User: The target is sigma-70 region 2 from Mobiluncus.

Target sequence: MSTASHDEQWFERVFAEHGTAIVRFLYRRGAYSDAEDLAAEVFTVMWRKKAEVPDGAELPWLYKTAGLTLANWYRKKKSLPMGDNQESLDSTDFSDPAQLVVEDQGMRAALLSLSERDREIILAVAWEGLSGNALAQYLGVSRSAADAALSRARKRLEEAIENNTS

Starting antibody Fv, numbered sequentially along each chain: VH: EVQLVQSGAEVKKPGSSVKVSCKASGGLIDIYEVSWVRQAPGQGLEWMGGIQPILDTTNYAQKFQGRVTITADESTSTAYMELSSLRSEDTAVYYCARGFFGIRDEPIWGQGTLVTVSS VL: NFMLTQPHSVSESPGKTVTISCTRSSGSIGGKEVYWYQQRPGSAPTTVIYRSKYRQSGVPDRFSGSIDSSSNSASLTISGLKTEDEADYYCQSYSDSDNIEVFGGGTKLTVL

Reply: Every structure and outcome here is a computed prediction, not an experimental measurement.

User: Would heavy-chain I31N be expected to raise or lower binding?

Reply: Raise it, most likely, and by a lot. In CDR-H1, I31 has no stable contact, whereas N31 rests against target K64 and hydrogen-bonds to the backbone of target Y138. The amide probably supplies a polar partner that isoleucine cannot. Heavy-chain Q52 also gains contact with target L68. This design becomes the reference, on which mutations are built and judged.

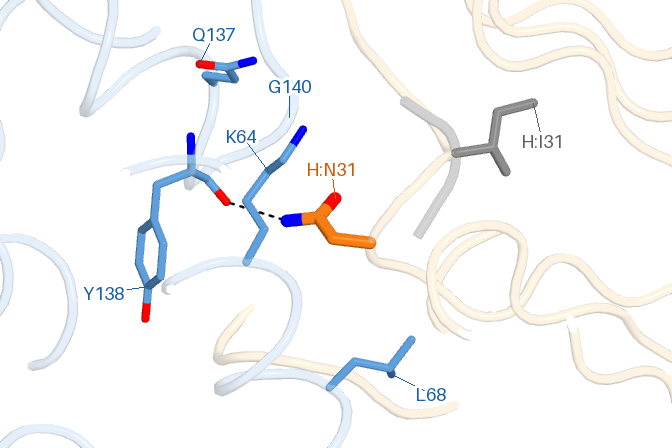
Heavy-chain I31N near target K64 and Y138, with the old binder overlaid on the new pose, the old side chain gray, the new one orange and target residues blue. In every panel, a dashed line is a polar contact in that particular model; only those that persist from model to model count as bonds in the text.

User: Does light-chain Y94Q leave binding intact?

Reply: No, it impairs predicted binding. In CDR-L3, Y94 lies against target R75 and hydrogen-bonds to its backbone, while glutamine only grazes it. The pose shifts, and heavy-chain I54 loses target W61. The broad ring likely supports the arginine better, so Y94 stays.

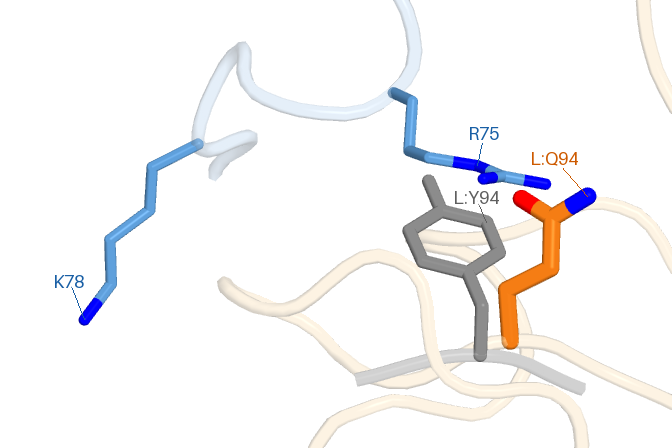
Light-chain Y94Q beside target R75 and K78.

User: Is light-chain E33H/R51N an upgrade?

Reply: No, a predicted downgrade. R51 in CDR-L2 forms salt bridges with target D93 and E116, while E33 in CDR-L1 just brushes target K78. Neither replacement holds a contact, and the pose moves. Losing the positive charge beside two acids is a plausible cause, though the mutations are not separated.

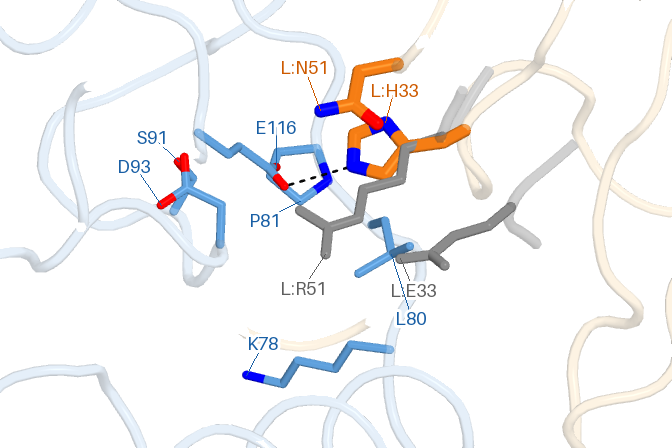
Light-chain E33H/R51N with target K78, D93 and E116.

User: How would heavy-chain G102I with light-chain E101Y change engagement with the target?

Reply: It strengthens modelled engagement. In CDR-H3, G102 hardly reaches target L68 and A71, whereas isoleucine packs against target E120. In CDR-L3, Y101 replaces a salt bridge to target R75 with a hydrogen bond. As the pose shifts, heavy-chain F101 leaves target N72 and R75 for Y138. Added packing surface may help, but neither mutation can be credited alone. Both enter the reference.

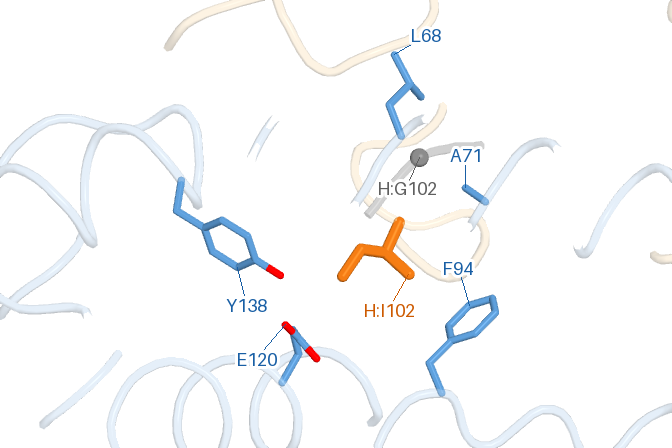
Heavy-chain G102I among target L68, A71, E120 and Y138.

User: Heavy-chain D30W/I54N would impair recognition of the target. True?

Reply: True, predicted recognition is severely impaired. D30 in CDR-H1 pairs with target K64. I54 in CDR-H2 nestles among target W61, K64, T65 and L68, with a backbone hydrogen bond to K49. The variant has no reliable pose, so its contacts are unknown. Losing the charge pair, adding bulk or shrinking the nonpolar surface could each contribute.

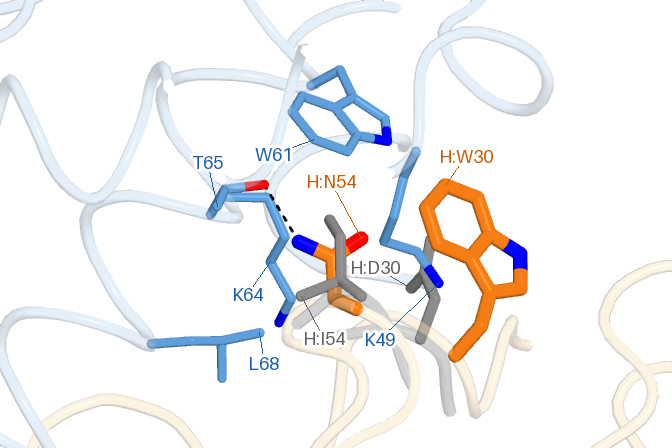
Heavy-chain D30W/I54N with target W61, K64, T65 and L68.

User: Gain, loss or no change from heavy-chain R104N with light-chain K32N?

Reply: Essentially no change is predicted. In CDR-H3, R104 gives up a salt bridge to target E116, and asparagine only skims target R117. In CDR-L1, N32 trades packing against target S79 for a hydrogen bond to the target R75 backbone. A loss and a gain may cancel. The reference stands.

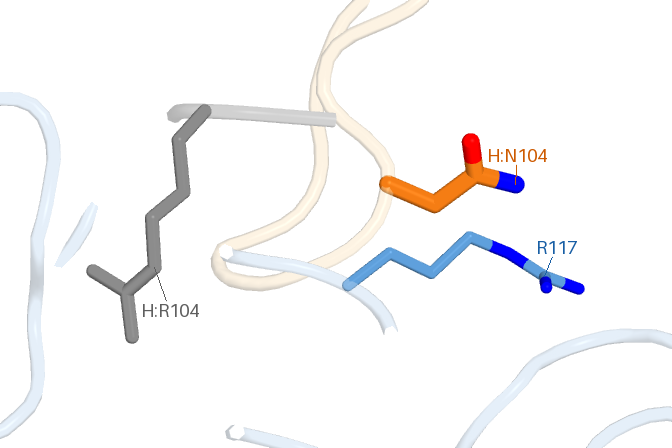
Heavy-chain R104N near target R117, with the old binder overlaid on the new pose.

User: Relative to the reference, would heavy-chain I54Q raise or lower binding?

Reply: Neither; predicted binding is about the same. Glutamine loses target W61 but keeps the backbone bond to K49 and the packing against K64 and L68, and it hydrogen-bonds to T65. In the shifted pose, it seems long enough to replace much of isoleucine's surface, so polarity itself is tolerated. The reference keeps I54.

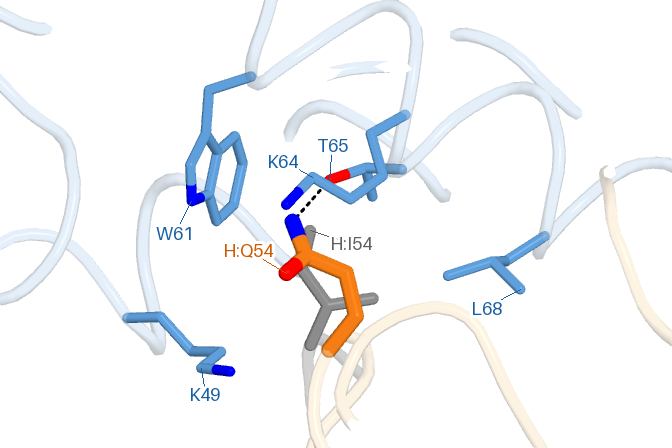
Heavy-chain I54Q among target K49, W61, K64, T65 and L68.

User: Does heavy-chain G27A leave binding intact?

Reply: No, computed binding weakens. Both residues sit at the fringe of target G140 and V141. The pose shifts, parting heavy-chain Q52 from target L68 and heavy-chain F101 from target Y138. Heavy-chain I54Q loses those harmlessly, so contacts do not explain this result. CDR-H1 may need glycine's backbone freedom.

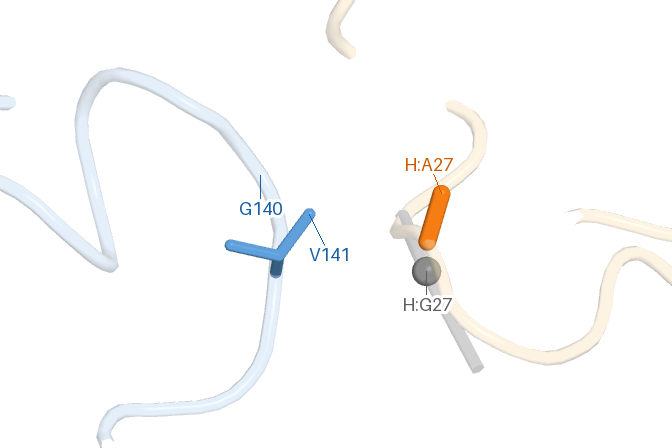
Heavy-chain G27A beside target G140 and V141.

User: Is heavy-chain E33L/L55K an upgrade?

Reply: No, a large predicted downgrade. E33 in CDR-H1 forms a salt bridge with target R75. L55 in CDR-H2 sits against target V45 and L68, its backbone bonded to R48. The variant cannot be placed with confidence. It removes a charge pair and brings a charge to a nonpolar patch, and either could hurt.

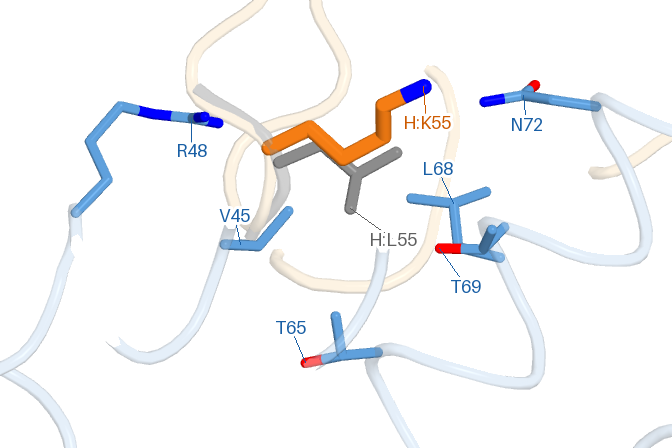
Heavy-chain L55K near target V45, R48 and L68, with the variant overlaid on the earlier pose.

User: How would heavy-chain D30E with light-chain G30T change engagement?

Reply: It leaves predicted engagement about the same. Glutamate preserves the salt bridge to target K64, suggesting that charge matters more than length. Light-chain position 30, in CDR-L1, has no lasting contact either way. The pose shifts, adding some packing but separating heavy-chain D105 from target R117. Neither mutation is kept.

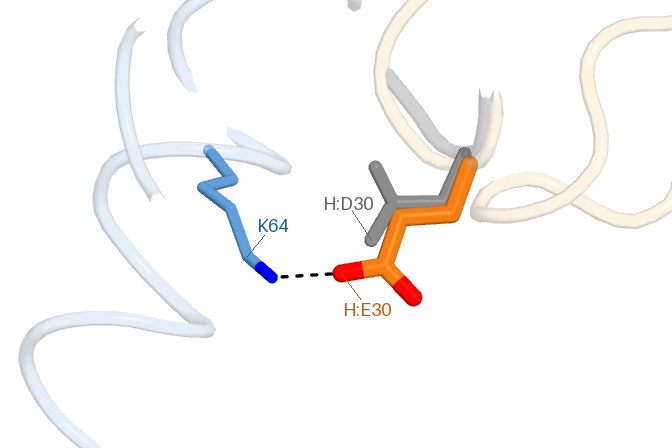
Heavy-chain D30E beside target K64.

User: Heavy-chain R104S would impair recognition. True?

Reply: Not true; modelled recognition stays steady. The salt bridge to target E116 disappears, and serine scarcely reaches target R117 and E120. That bridge appears dispensable, as charge pairs can be when water competes for them. The reference retains R104.

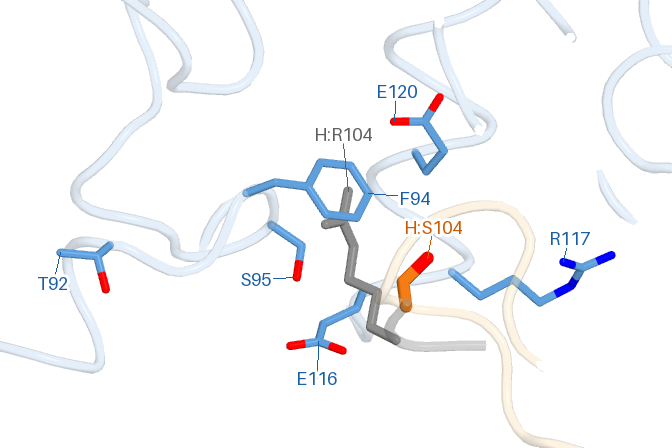
Heavy-chain R104S near target E116, R117 and E120.

User: Gain, loss or no change from light-chain G31S/Y94R?

Reply: A large predicted loss. In CDR-L1, G31 grazes target K78, while serine hydrogen-bonds to target D90. R94 still lies against target R75, but now puts two positive charges together, and the pose shifts. Repulsion is a likely contributor, consistent with light-chain Y94Q in favoring tyrosine, though G31S may share the blame.

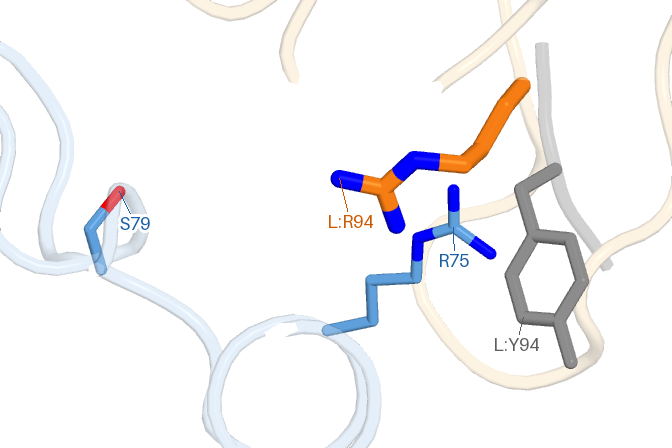
Light-chain Y94R with target R75 and S79.

User: Would light-chain K32N alone be expected to raise or lower binding?

Reply: Raise it, most likely, and it joins the reference. Lysine's contact with target S79 gives way to a hydrogen bond to the target R75 backbone. A neutral amide probably suits this basic stretch better. Heavy-chain R104 moves from target E116 to Y74. Since the pairing with heavy-chain R104N shows no gain, that mutation appears to offset the benefit.

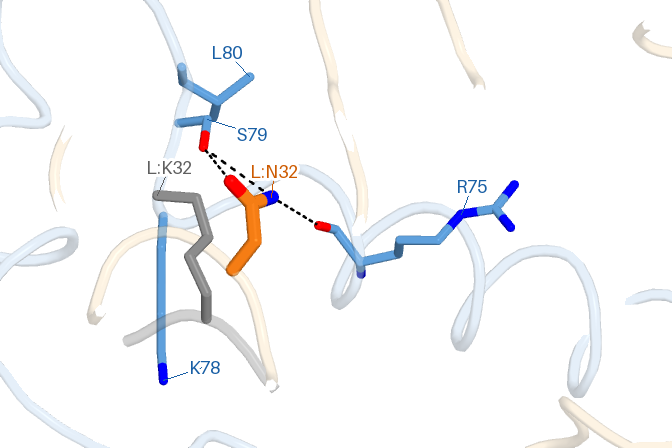
Light-chain K32N near target R75, K78 and S79.

User: Does light-chain R51K leave binding intact?

Reply: Yes, predicted binding is essentially untouched. Lysine keeps the salt bridges to target D93 and E116, though the hydrogen bond to S95 goes and heavy-chain R104 leaves target Y74. Alongside light-chain E33H/R51N, this suggests that positive charge is what counts. R51 stays.

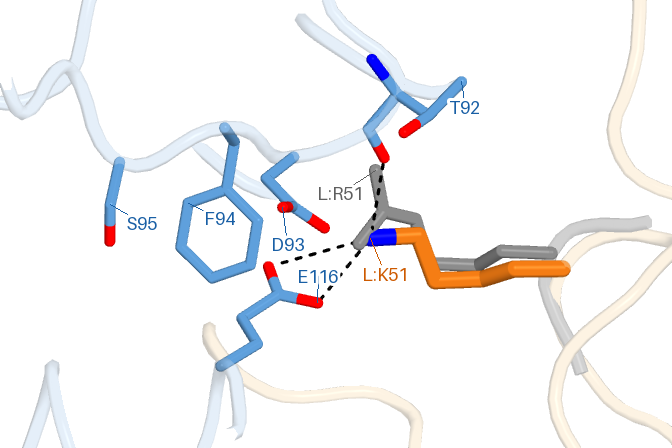
Light-chain R51K with target D93, S95 and E116.

User: Is heavy-chain G27H an upgrade?

Reply: No, a steep predicted downgrade. Like glycine, histidine makes only glancing contact with target G140 and V141. Elsewhere, heavy-chain L28, I54 and R98 lose contacts with target Q137, L68 and G140, respectively. Since alanine also hurts, a side chain here may distort the loop, more so when bulky.

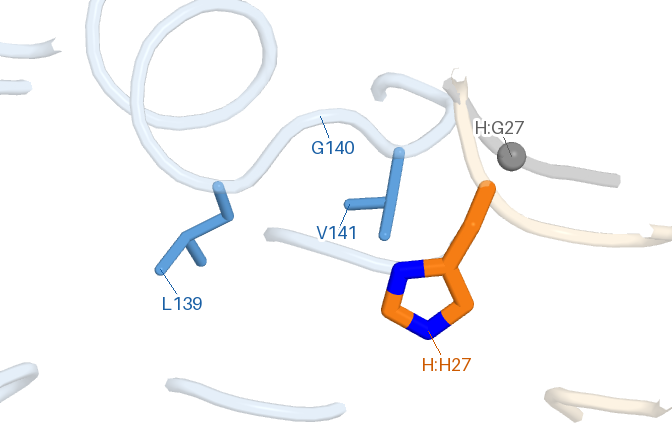
Heavy-chain G27H beside target L139, G140 and V141.

User: How would heavy-chain L55S change engagement?

Reply: It greatly weakens predicted engagement. Leucine covers target V45 and L68, while the serine variant yields no trustworthy pose. Serine is probably too small and polar for that patch. This single mutation points to a need for nonpolar bulk, which also fits heavy-chain E33L/L55K.

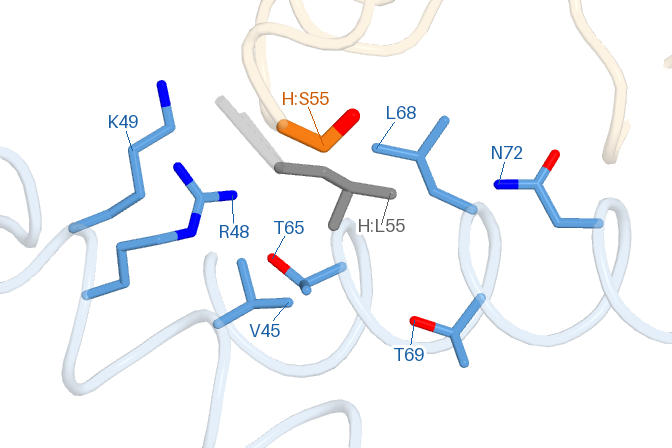
Heavy-chain L55S with target V45, R48 and L68.

User: Which design is best overall?

Reply: The one combining heavy-chain I31N/G102I with light-chain K32N/E101Y. It is predicted to bind far better than the start, with a confidently modelled interface.

Final design: VH: EVQLVQSGAEVKKPGSSVKVSCKASGGLIDNYEVSWVRQAPGQGLEWMGGIQPILDTTNYAQKFQGRVTITADESTSTAYMELSSLRSEDTAVYYCARGFFIIRDEPIWGQGTLVTVSS VL: NFMLTQPHSVSESPGKTVTISCTRSSGSIGGNEVYWYQQRPGSAPTTVIYRSKYRQSGVPDRFSGSIDSSSNSASLTISGLKTEDEADYYCQSYSDSDNIYVFGGGTKLTVL

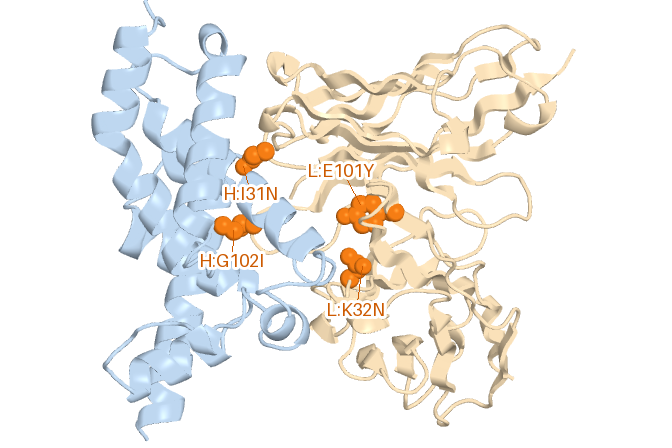
The final complex, with the target pale blue, the binder pale orange and side chains that differ from the start as orange spheres.

User: What does this target want from a binder?

Reply: On the heavy chain, the predictions favor glycine at 27, asparagine at 31 for the target Y138 backbone, and leucine at 55 over target V45 and L68. Position 54 accepts isoleucine or glutamine, and either acid at 30 pairs with target K64. Heavy-chain F100 through I103 provide broad packing, with I102 favored jointly with light-chain Y101.

On the light chain, they favor asparagine at 32 and tyrosine at 94 around target R75, which also pairs with heavy-chain E33. Light-chain 51 suits a positive residue facing target D93 and E116.

They argue against adding a side chain at heavy-chain 27, putting a small polar residue at heavy-chain 55 or removing the ring at light-chain 94. Less directly, paired mutations caution against stripping the charges from heavy-chain 30 and 33 or light-chain 51, and against placing a positive charge beside target R75 or on the target's V45 and L68 patch.